The target is a bacterial HTH hxlR-type domain-containing protein.

Target sequence: MTKKISNSEKLFHCPVEATLSQIGGKYKMIILCHLIHDGTLRYNELQKYIPQATAKMLTQQLKELEHDGIIHRKVYPVVPPKTEYSLTERGKTLTDIIHSMRDWGRKYMAGSFEE

Starting binder sequence: SEIADTRRKIAQVARAITRTARKIVAAEAELAALAGSGDEKRQKEVSDEIFRLKGKHRMLQDDYVYLQAKLRRLEAEARRTGQN

In silico complex, binder last:
């Protein structure tokens, strides 16, 4: 067992850590959950779903998801401007993870969420 | 058992679908009653709530479909192992 030191500092300890680097943000999985079920959402619709998120935080989390290739961002050249978000094919592969998280929550967090 | 757990989740989701549908009906009635009232802030609040409820309703319906498919897989697996 040896300590790893990397100049890149981009090597993850395990696959779970690597996954969290792309989906572990405060609102990222909540955004993805809504996109799975609604398909395509506008920026202000995401704000309606997550009213506790500041615009700065929501925008930053969306930029990170786009950078990591998990969501598409489409800007329409209309007045006022319209921005839409949807899952990429890579993003759609997270669907089973979302179902597993939901299953765990229903089993172990009953009474802690609205349904 | 996993089959029993999945059946419980299906019943839970089915009840949540019904409750959410009732909330949508109630919220739509409230929005209609606010028409022409001039209370734009309340109209927006209720409209946003309807949007969130409809999204929740879609999630629950999709999850119901997922859980039913999961149950069918689990039941088929049990038959192959002679665990009927």
């Amino acid at each position: 067992m040896t300590k790893k030191i990397s100049n890149s500092e981009k090597l993850f300890h395990c696959p779970v850590e690597a996954t969290l680097s792309q989906i572990g943000g405060k609102y990222k999985m909540i955004i993805l959950c809504h996109l799975i079920h609604d398909g395509t959402l506008r920026y202000n619709e995401l704000q309606k779903y997550i009213p506790q998120a500041t615009a700065k935080m929501l925008t930053q989390q969306l930029k990170e998801l786009e950078h990591d290739g998990i969501i598409h961002r489409k800007v329409y050249p209309v007045v006022p401007p319209k921005t839409e978000y949807s899952l990429t094919e890579r993003g759609k592969t997270l669907t089973d993870i979302i179902h597993s998280m939901r299953d765990w929550g229903r089993k172990y967090m009953a009474g802690s969420f609205e349904e | 058992s996993e089959i029993a757990d999945t059946r419980r989740k299906i019943a839970q989701v089915a009840r949540a679908i019904t409750r959410t549908a009732r909330k949508i009906v109630a919220a739509e009635a409230e929005l209609a009653a606010l028409a022409g009232s001039g209370d734009e802030k309340r109209q927006k609040e209720v409209s946003d709530e309807i949007f969130r409820l409809k999204g929740k309703h879609r999630m629950l319906q999709d999850d119901y479909v997922y859980l039913q498919a999961k149950l069918r897989r689990l039941e088929a697996e049990a038959r192959r192992t002679g665990q009927n």

All structures and binding effects described here are computed predictions, and none is an experimental result.

## Step 1: Y66N

The mutation Y66N, in the binder's second helix, gives a poorer predicted binder than the starting design. Tyr66 rests against the target's His99, which the shorter asparagine hardly reaches. The binder's Lys70 also loses its salt bridge to target Asp103, and contacts around target Glu115 rearrange. A reasonable inference is that position 66 needs enough length to meet the target helix. The starting design remains the incumbent, the best design so far.

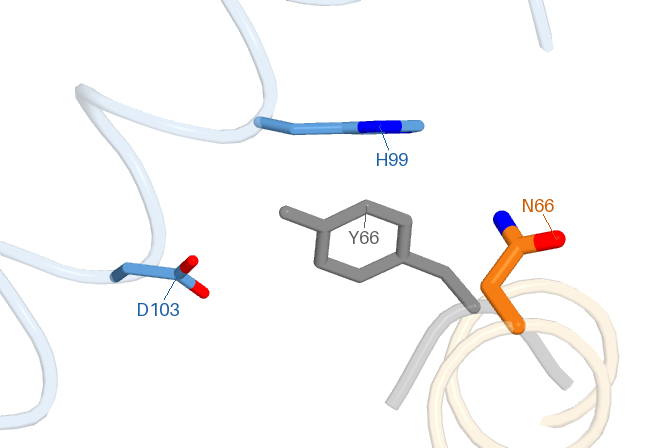
Y66N beside target His99 and Asp103, with the old side chain in gray, the new one in orange and target residues in blue. Here and below, any dashes link polar atoms that lie close in one sampled model; a bond that most other predictions lack is treated as absent in the text.

## Step 2: G55W

With G55W, also in helix 2, the design ranks lower. Gly55 only grazes target Asp38 and Tyr49, whereas tryptophan lies against Cys33, His34, His37 and Tyr49 and hydrogen-bonds to the Cys33 backbone. Other contacts appear near target Arg102, but the binder's Arg52 lets go of target Lys48, and its Met59 leaves target His34. The bulky ring may make room for itself at its neighbours' expense, so glycine stays.

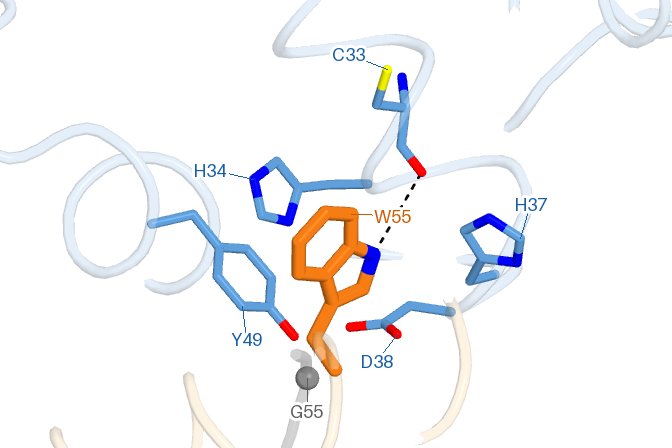
G55W among target Cys33, His34, His37, Asp38 and Tyr49.

## Step 3: R19K

In helix 1, R19K leaves the ranking about the same. Arg19 donates a hydrogen bond to the backbone of target Glu115, while lysine makes only marginal contact there. The binder's Lys56 picks up a hydrogen bond to that same residue's backbone, which may compensate. The mutation is not kept.

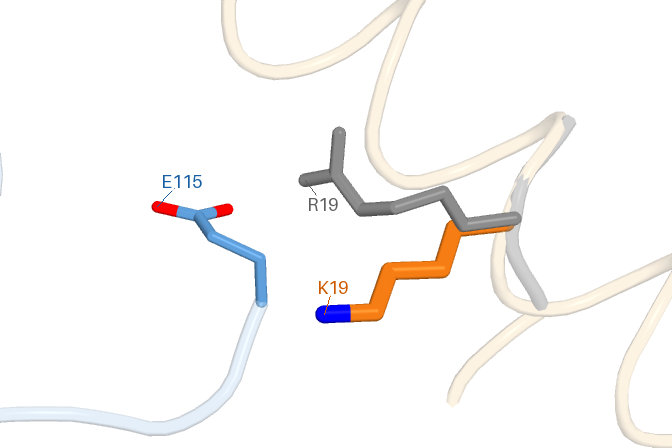
R19K next to target Glu115.

## Step 4: L67M

L67M makes no appreciable difference to predicted binding. Leu67, in helix 2, just brushes target Asp103 and Arg106, and methionine has no consistent contact with the target. Exchanging one hydrophobic side chain for another at the fringe of the interface seems to matter little, and the incumbent stands.

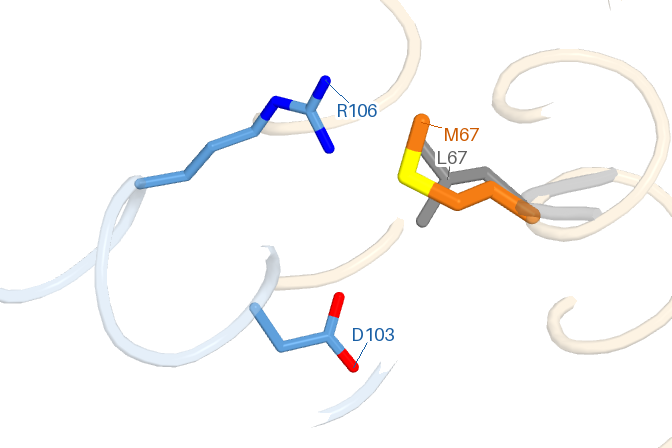
L67M near target Asp103 and Arg106.

## Step 5: Q12T

The helix 1 mutation Q12T ranks level with the incumbent. Gln12 has only a glancing contact with target Arg106. Threonine instead sits against target Glu115, whose backbone also gains a hydrogen bond from binder Lys56. Glu115 ends the target chain, where likely flexibility could limit the value of added contacts. Glutamine is retained.

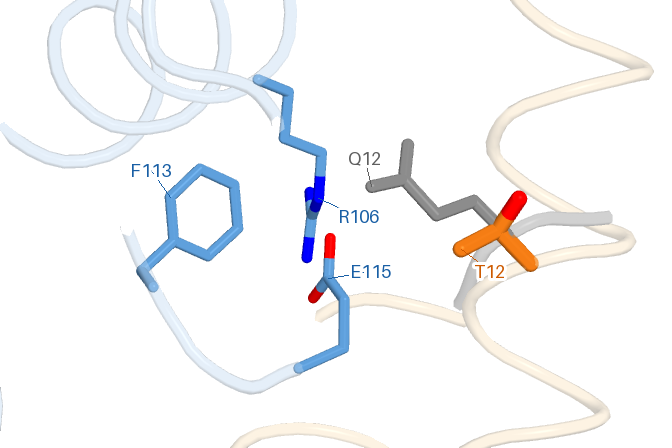
Q12T with target Arg106, Phe113 and Glu115.

## Step 6: Y66R

The modelled interaction gets stronger with Y66R. Arginine preserves the contact that tyrosine makes with target His99 and adds a salt bridge to target Asp103. Its long chain offers the reach that asparagine lacks, and its positive tip suits the acidic partner. These advantages apparently outweigh two costs: the like charge of target Arg106 is close by, and binder Lys9 gives up its own salt bridge to Asp103. The Y66R design becomes the incumbent.

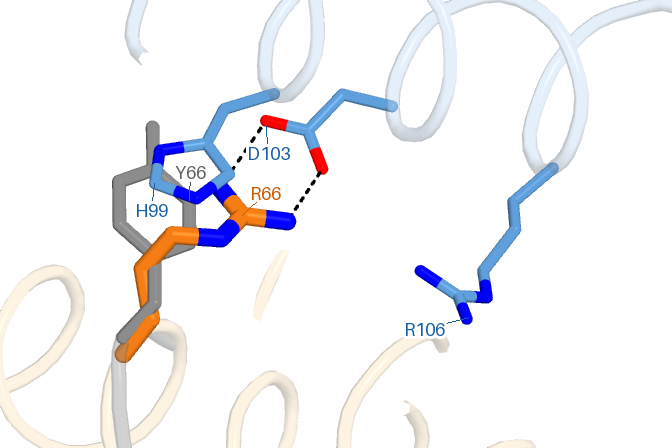
Y66R facing target His99, Asp103 and Arg106.

## Step 7: D63Q

D63Q ranks far worse than the new incumbent. Asp63, in helix 2, forms salt bridges with target Arg102 and Arg106. Glutamine can hydrogen-bond, but it is longer and carries no charge to balance the arginines. The variant cannot be placed on the target with confidence, so its contacts are unknown, and loss of charge pairing is only the likely cause. Asp63 is kept.

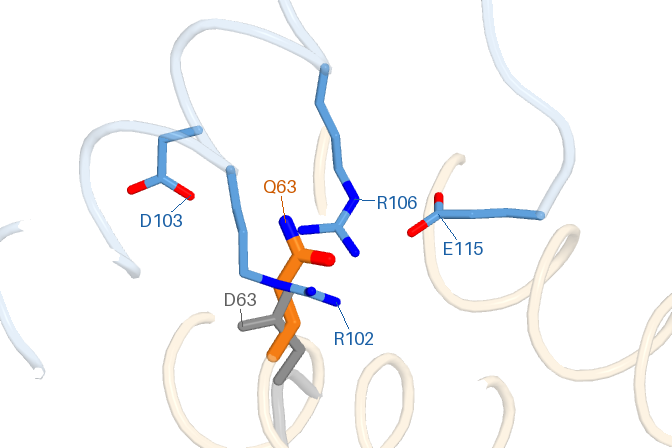
D63Q superimposed on the incumbent's pose, with target Arg102, Asp103, Arg106 and Glu115.

## Step 8: R58N

R58N yields a much poorer predicted binder. In the incumbent, Arg58 extends from helix 2 to form a salt bridge with target Asp38 and a hydrogen bond with target Tyr49. Asparagine is neutral and probably too short to span that gap. No reliable bound arrangement emerges for the variant, so this explanation rests on arginine's contacts alone. The mutation is discarded.

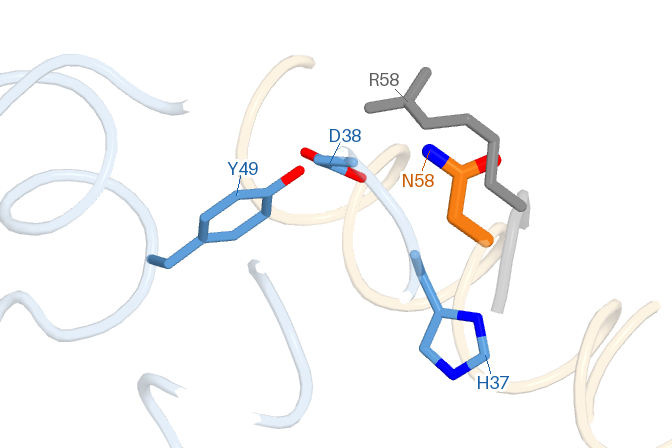
R58N laid onto the incumbent's pose, near target His37, Asp38 and Tyr49.

## Step 9: R52Y

By the score, R52Y is greatly inferior. Arg52, in helix 2, lies along target Lys48 and Tyr49 and hydrogen-bonds to the Lys48 backbone. Tyrosine is also large, but its rigid ring may be unable to follow the same path and present a donor to that backbone. How the variant would sit on the target is uncertain, and arginine stays.

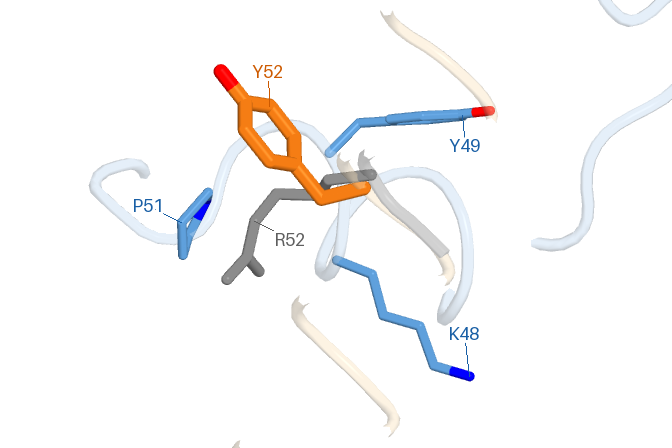
R52Y overlaid on the incumbent's pose, beside target Lys48, Tyr49 and Pro51.

## Step 10: V13D

Predicted binding is essentially unchanged by V13D in helix 1. Valine's packing against target Arg106 gives way to a salt bridge, and binder Gln12 and Lys56 gain hydrogen bonds to the target. Meanwhile, binder Asp5 loses its salt bridge to target Lys107, and binder Leu60 loses contact with target Glu115. The gains and losses plausibly cancel, a reminder that a new salt bridge need not improve a design. The incumbent holds.

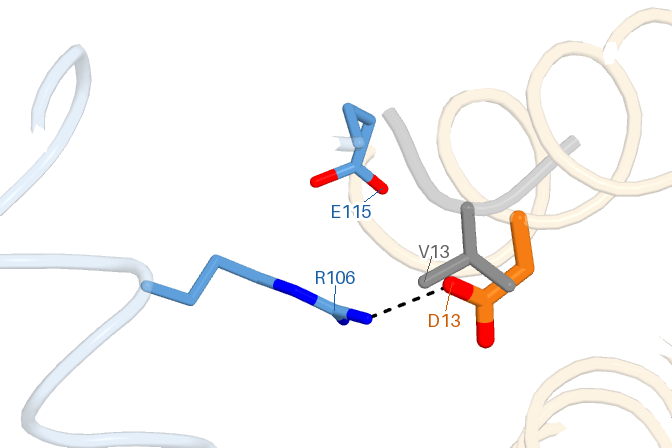
V13D with target Arg106 and Glu115.

## Step 11: R19K

R19K, now made in the design carrying Arg66, again ranks about even with the incumbent. The hydrogen bond to the backbone of target Glu115 disappears, this time without a replacement from binder Lys56. Binder Asp5 gains packing against target Lys107, while binder Leu60 loses it against Glu115. Together, the two R19K steps suggest that this hydrogen bond contributes little. Arg19 is carried forward.

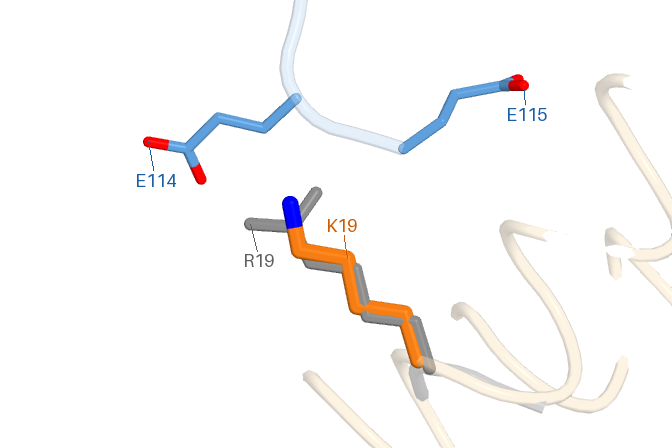
R19K near target Glu114 and Glu115.

## Step 12: F51R

The modelled interaction gets far weaker with F51R. The ring of Phe51, in helix 2, nestles against target Glu45, Lys48 and Tyr49, where an aromatic ring and the carbon chains of charged residues offer nonpolar surface. Arginine might in principle pair with Glu45, but it removes the phenyl ring and could bring positive charge near Lys48. Either may explain the drop, though there is no trustworthy model of the variant complex to check. Phe51 remains.

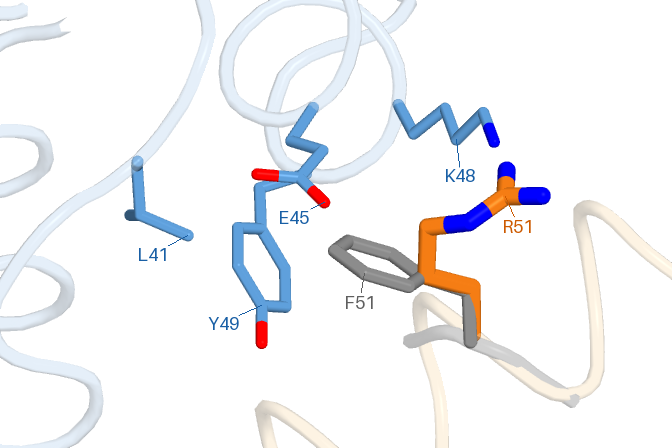
F51R placed on the incumbent's pose, with target Leu41, Glu45, Lys48 and Tyr49.

## Step 13: R66W

R66W is inferior by the score. Tryptophan lies against target His99 and Asp103 but cannot reproduce arginine's salt bridge. Binder Lys9 resumes its pairing with Asp103, among other gains, while binder Asp62 loses a hydrogen bond to target His37. Across tyrosine, asparagine, arginine and tryptophan, the results suggest that position 66 benefits from reach combined with positive charge, for which bulk is no substitute. The incumbent keeps Arg66.

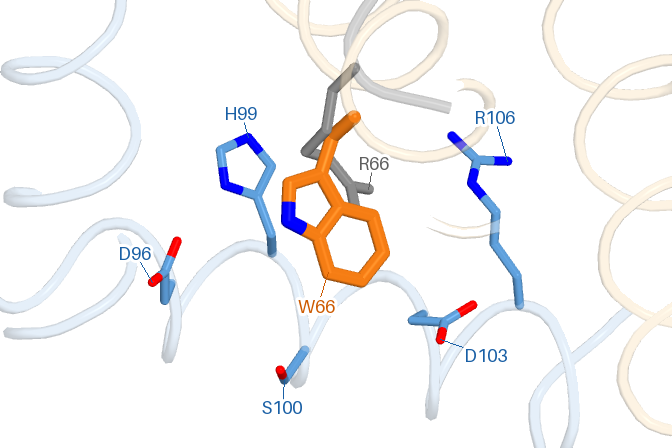
R66W against target Asp96, His99, Ser100, Asp103 and Arg106.

## Step 14: K9F

K9F, in helix 1, produces a better predicted binder. In the incumbent, Lys9 touches target Asp103 and Arg106 but has had no salt bridge there since Arg66 arrived. Phenylalanine keeps both contacts and extends to target Lys107. Binder Asp5 also settles against Lys107, while binder Val13 leaves Arg106. A flat, neutral ring probably suits this surface better than an unpaired positive charge near two basic residues. This design, with Phe9 and Arg66, becomes the incumbent.

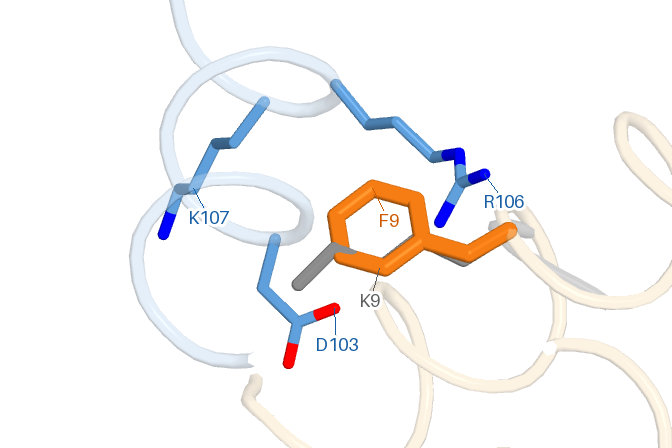
K9F alongside target Asp103, Arg106 and Lys107.

## Step 15: H57F

The ranking hardly moves with H57F. Neither histidine nor phenylalanine at this helix 2 position makes lasting contact with the target, so the more hydrophobic ring has no evident partner there. The mutation is not adopted.

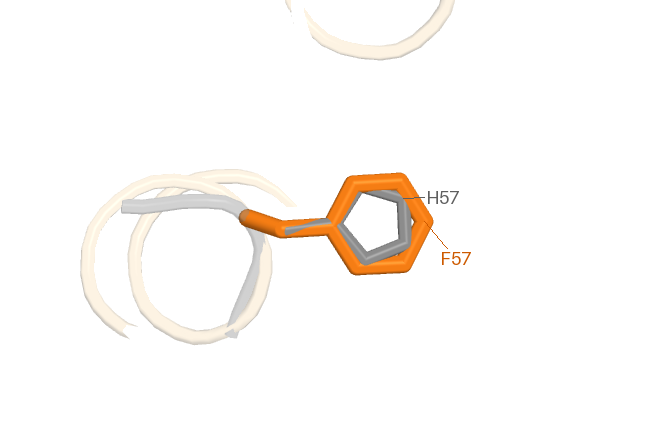
H57F, with no target residue close enough to be drawn.

## Step 16: E49R

E49R is comparable to the incumbent by the score, despite reversing a charge in helix 2. Neither side chain engages the target consistently. Elsewhere, binder Lys23 loses a salt bridge to target Glu114, and binder Asp63 comes near the like charge of target Glu115. Both changes look unfavorable, and the contacts alone do not explain why they cost so little. Glu49 stays.

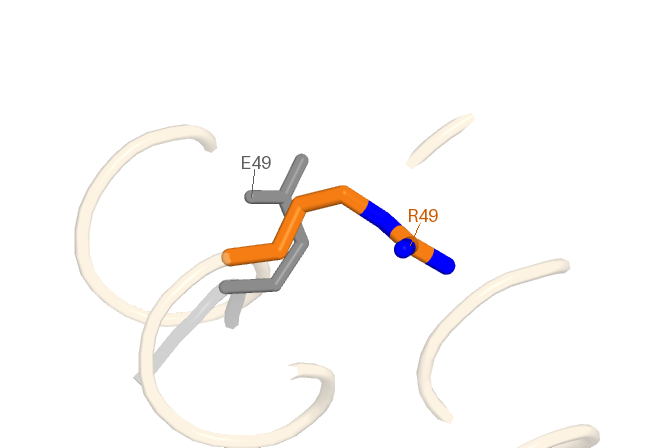
E49R, with no target residue near enough to show.

## The resulting design

The best design carries Y66R and K9F, and it ranks far higher than the start, with a confidently predicted interface.

Final binder sequence: SEIADTRRFIAQVARAITRTARKIVAAEAELAALAGSGDEKRQKEVSDEIFRLKGKHRMLQDDYVRLQAKLRRLEAEARRTGQN

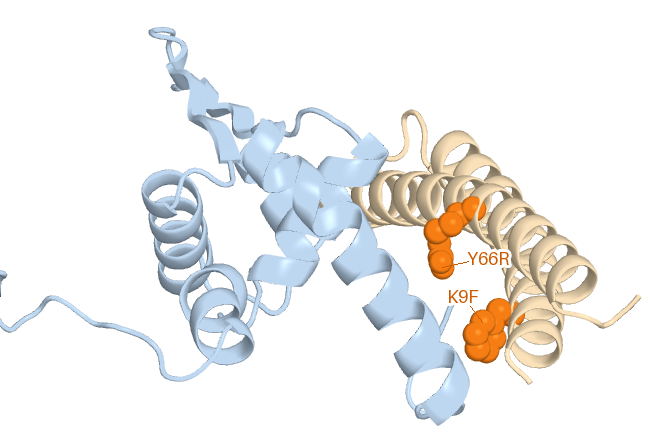
The whole final complex, with the target in pale blue, the binder in pale orange and the changed side chains, Phe9 and Arg66, as orange spheres.

## What this target wants from a binder

The predictions favor a binder whose second helix spans two target regions. Toward the region from Cys33 to Tyr49, they favor an aromatic ring at binder position 51, a long, flexible hydrogen-bond donor at 52, and a long cation at 58 to meet target Asp38. Toward the target helix from His99 to Lys107, they favor an acid at 63 facing the arginines, and arginine at 66 to touch His99 and pair with Asp103. The largest predicted losses come at 51, 52, 58 and 63, although each is tested with just one replacement. Binder Met59 and Asp62 also contact the target around His37, but their individual contributions are untested.

On helix 1, the predictions favor phenylalanine over lysine at position 9, at least once Arg66 pairs with target Asp103. They are largely indifferent to the mutations tried at binder positions 12, 13, 19, 49, 57 and 67, and contacts with the target's terminal glutamates appear to count for little.

The changes to avoid, by these predictions, are neutralizing binder residue 58 or 63, replacing the ring at 51 with a positive charge, putting tyrosine at 52, trading Arg66 for an uncharged side chain, and filling the space at Gly55 with tryptophan.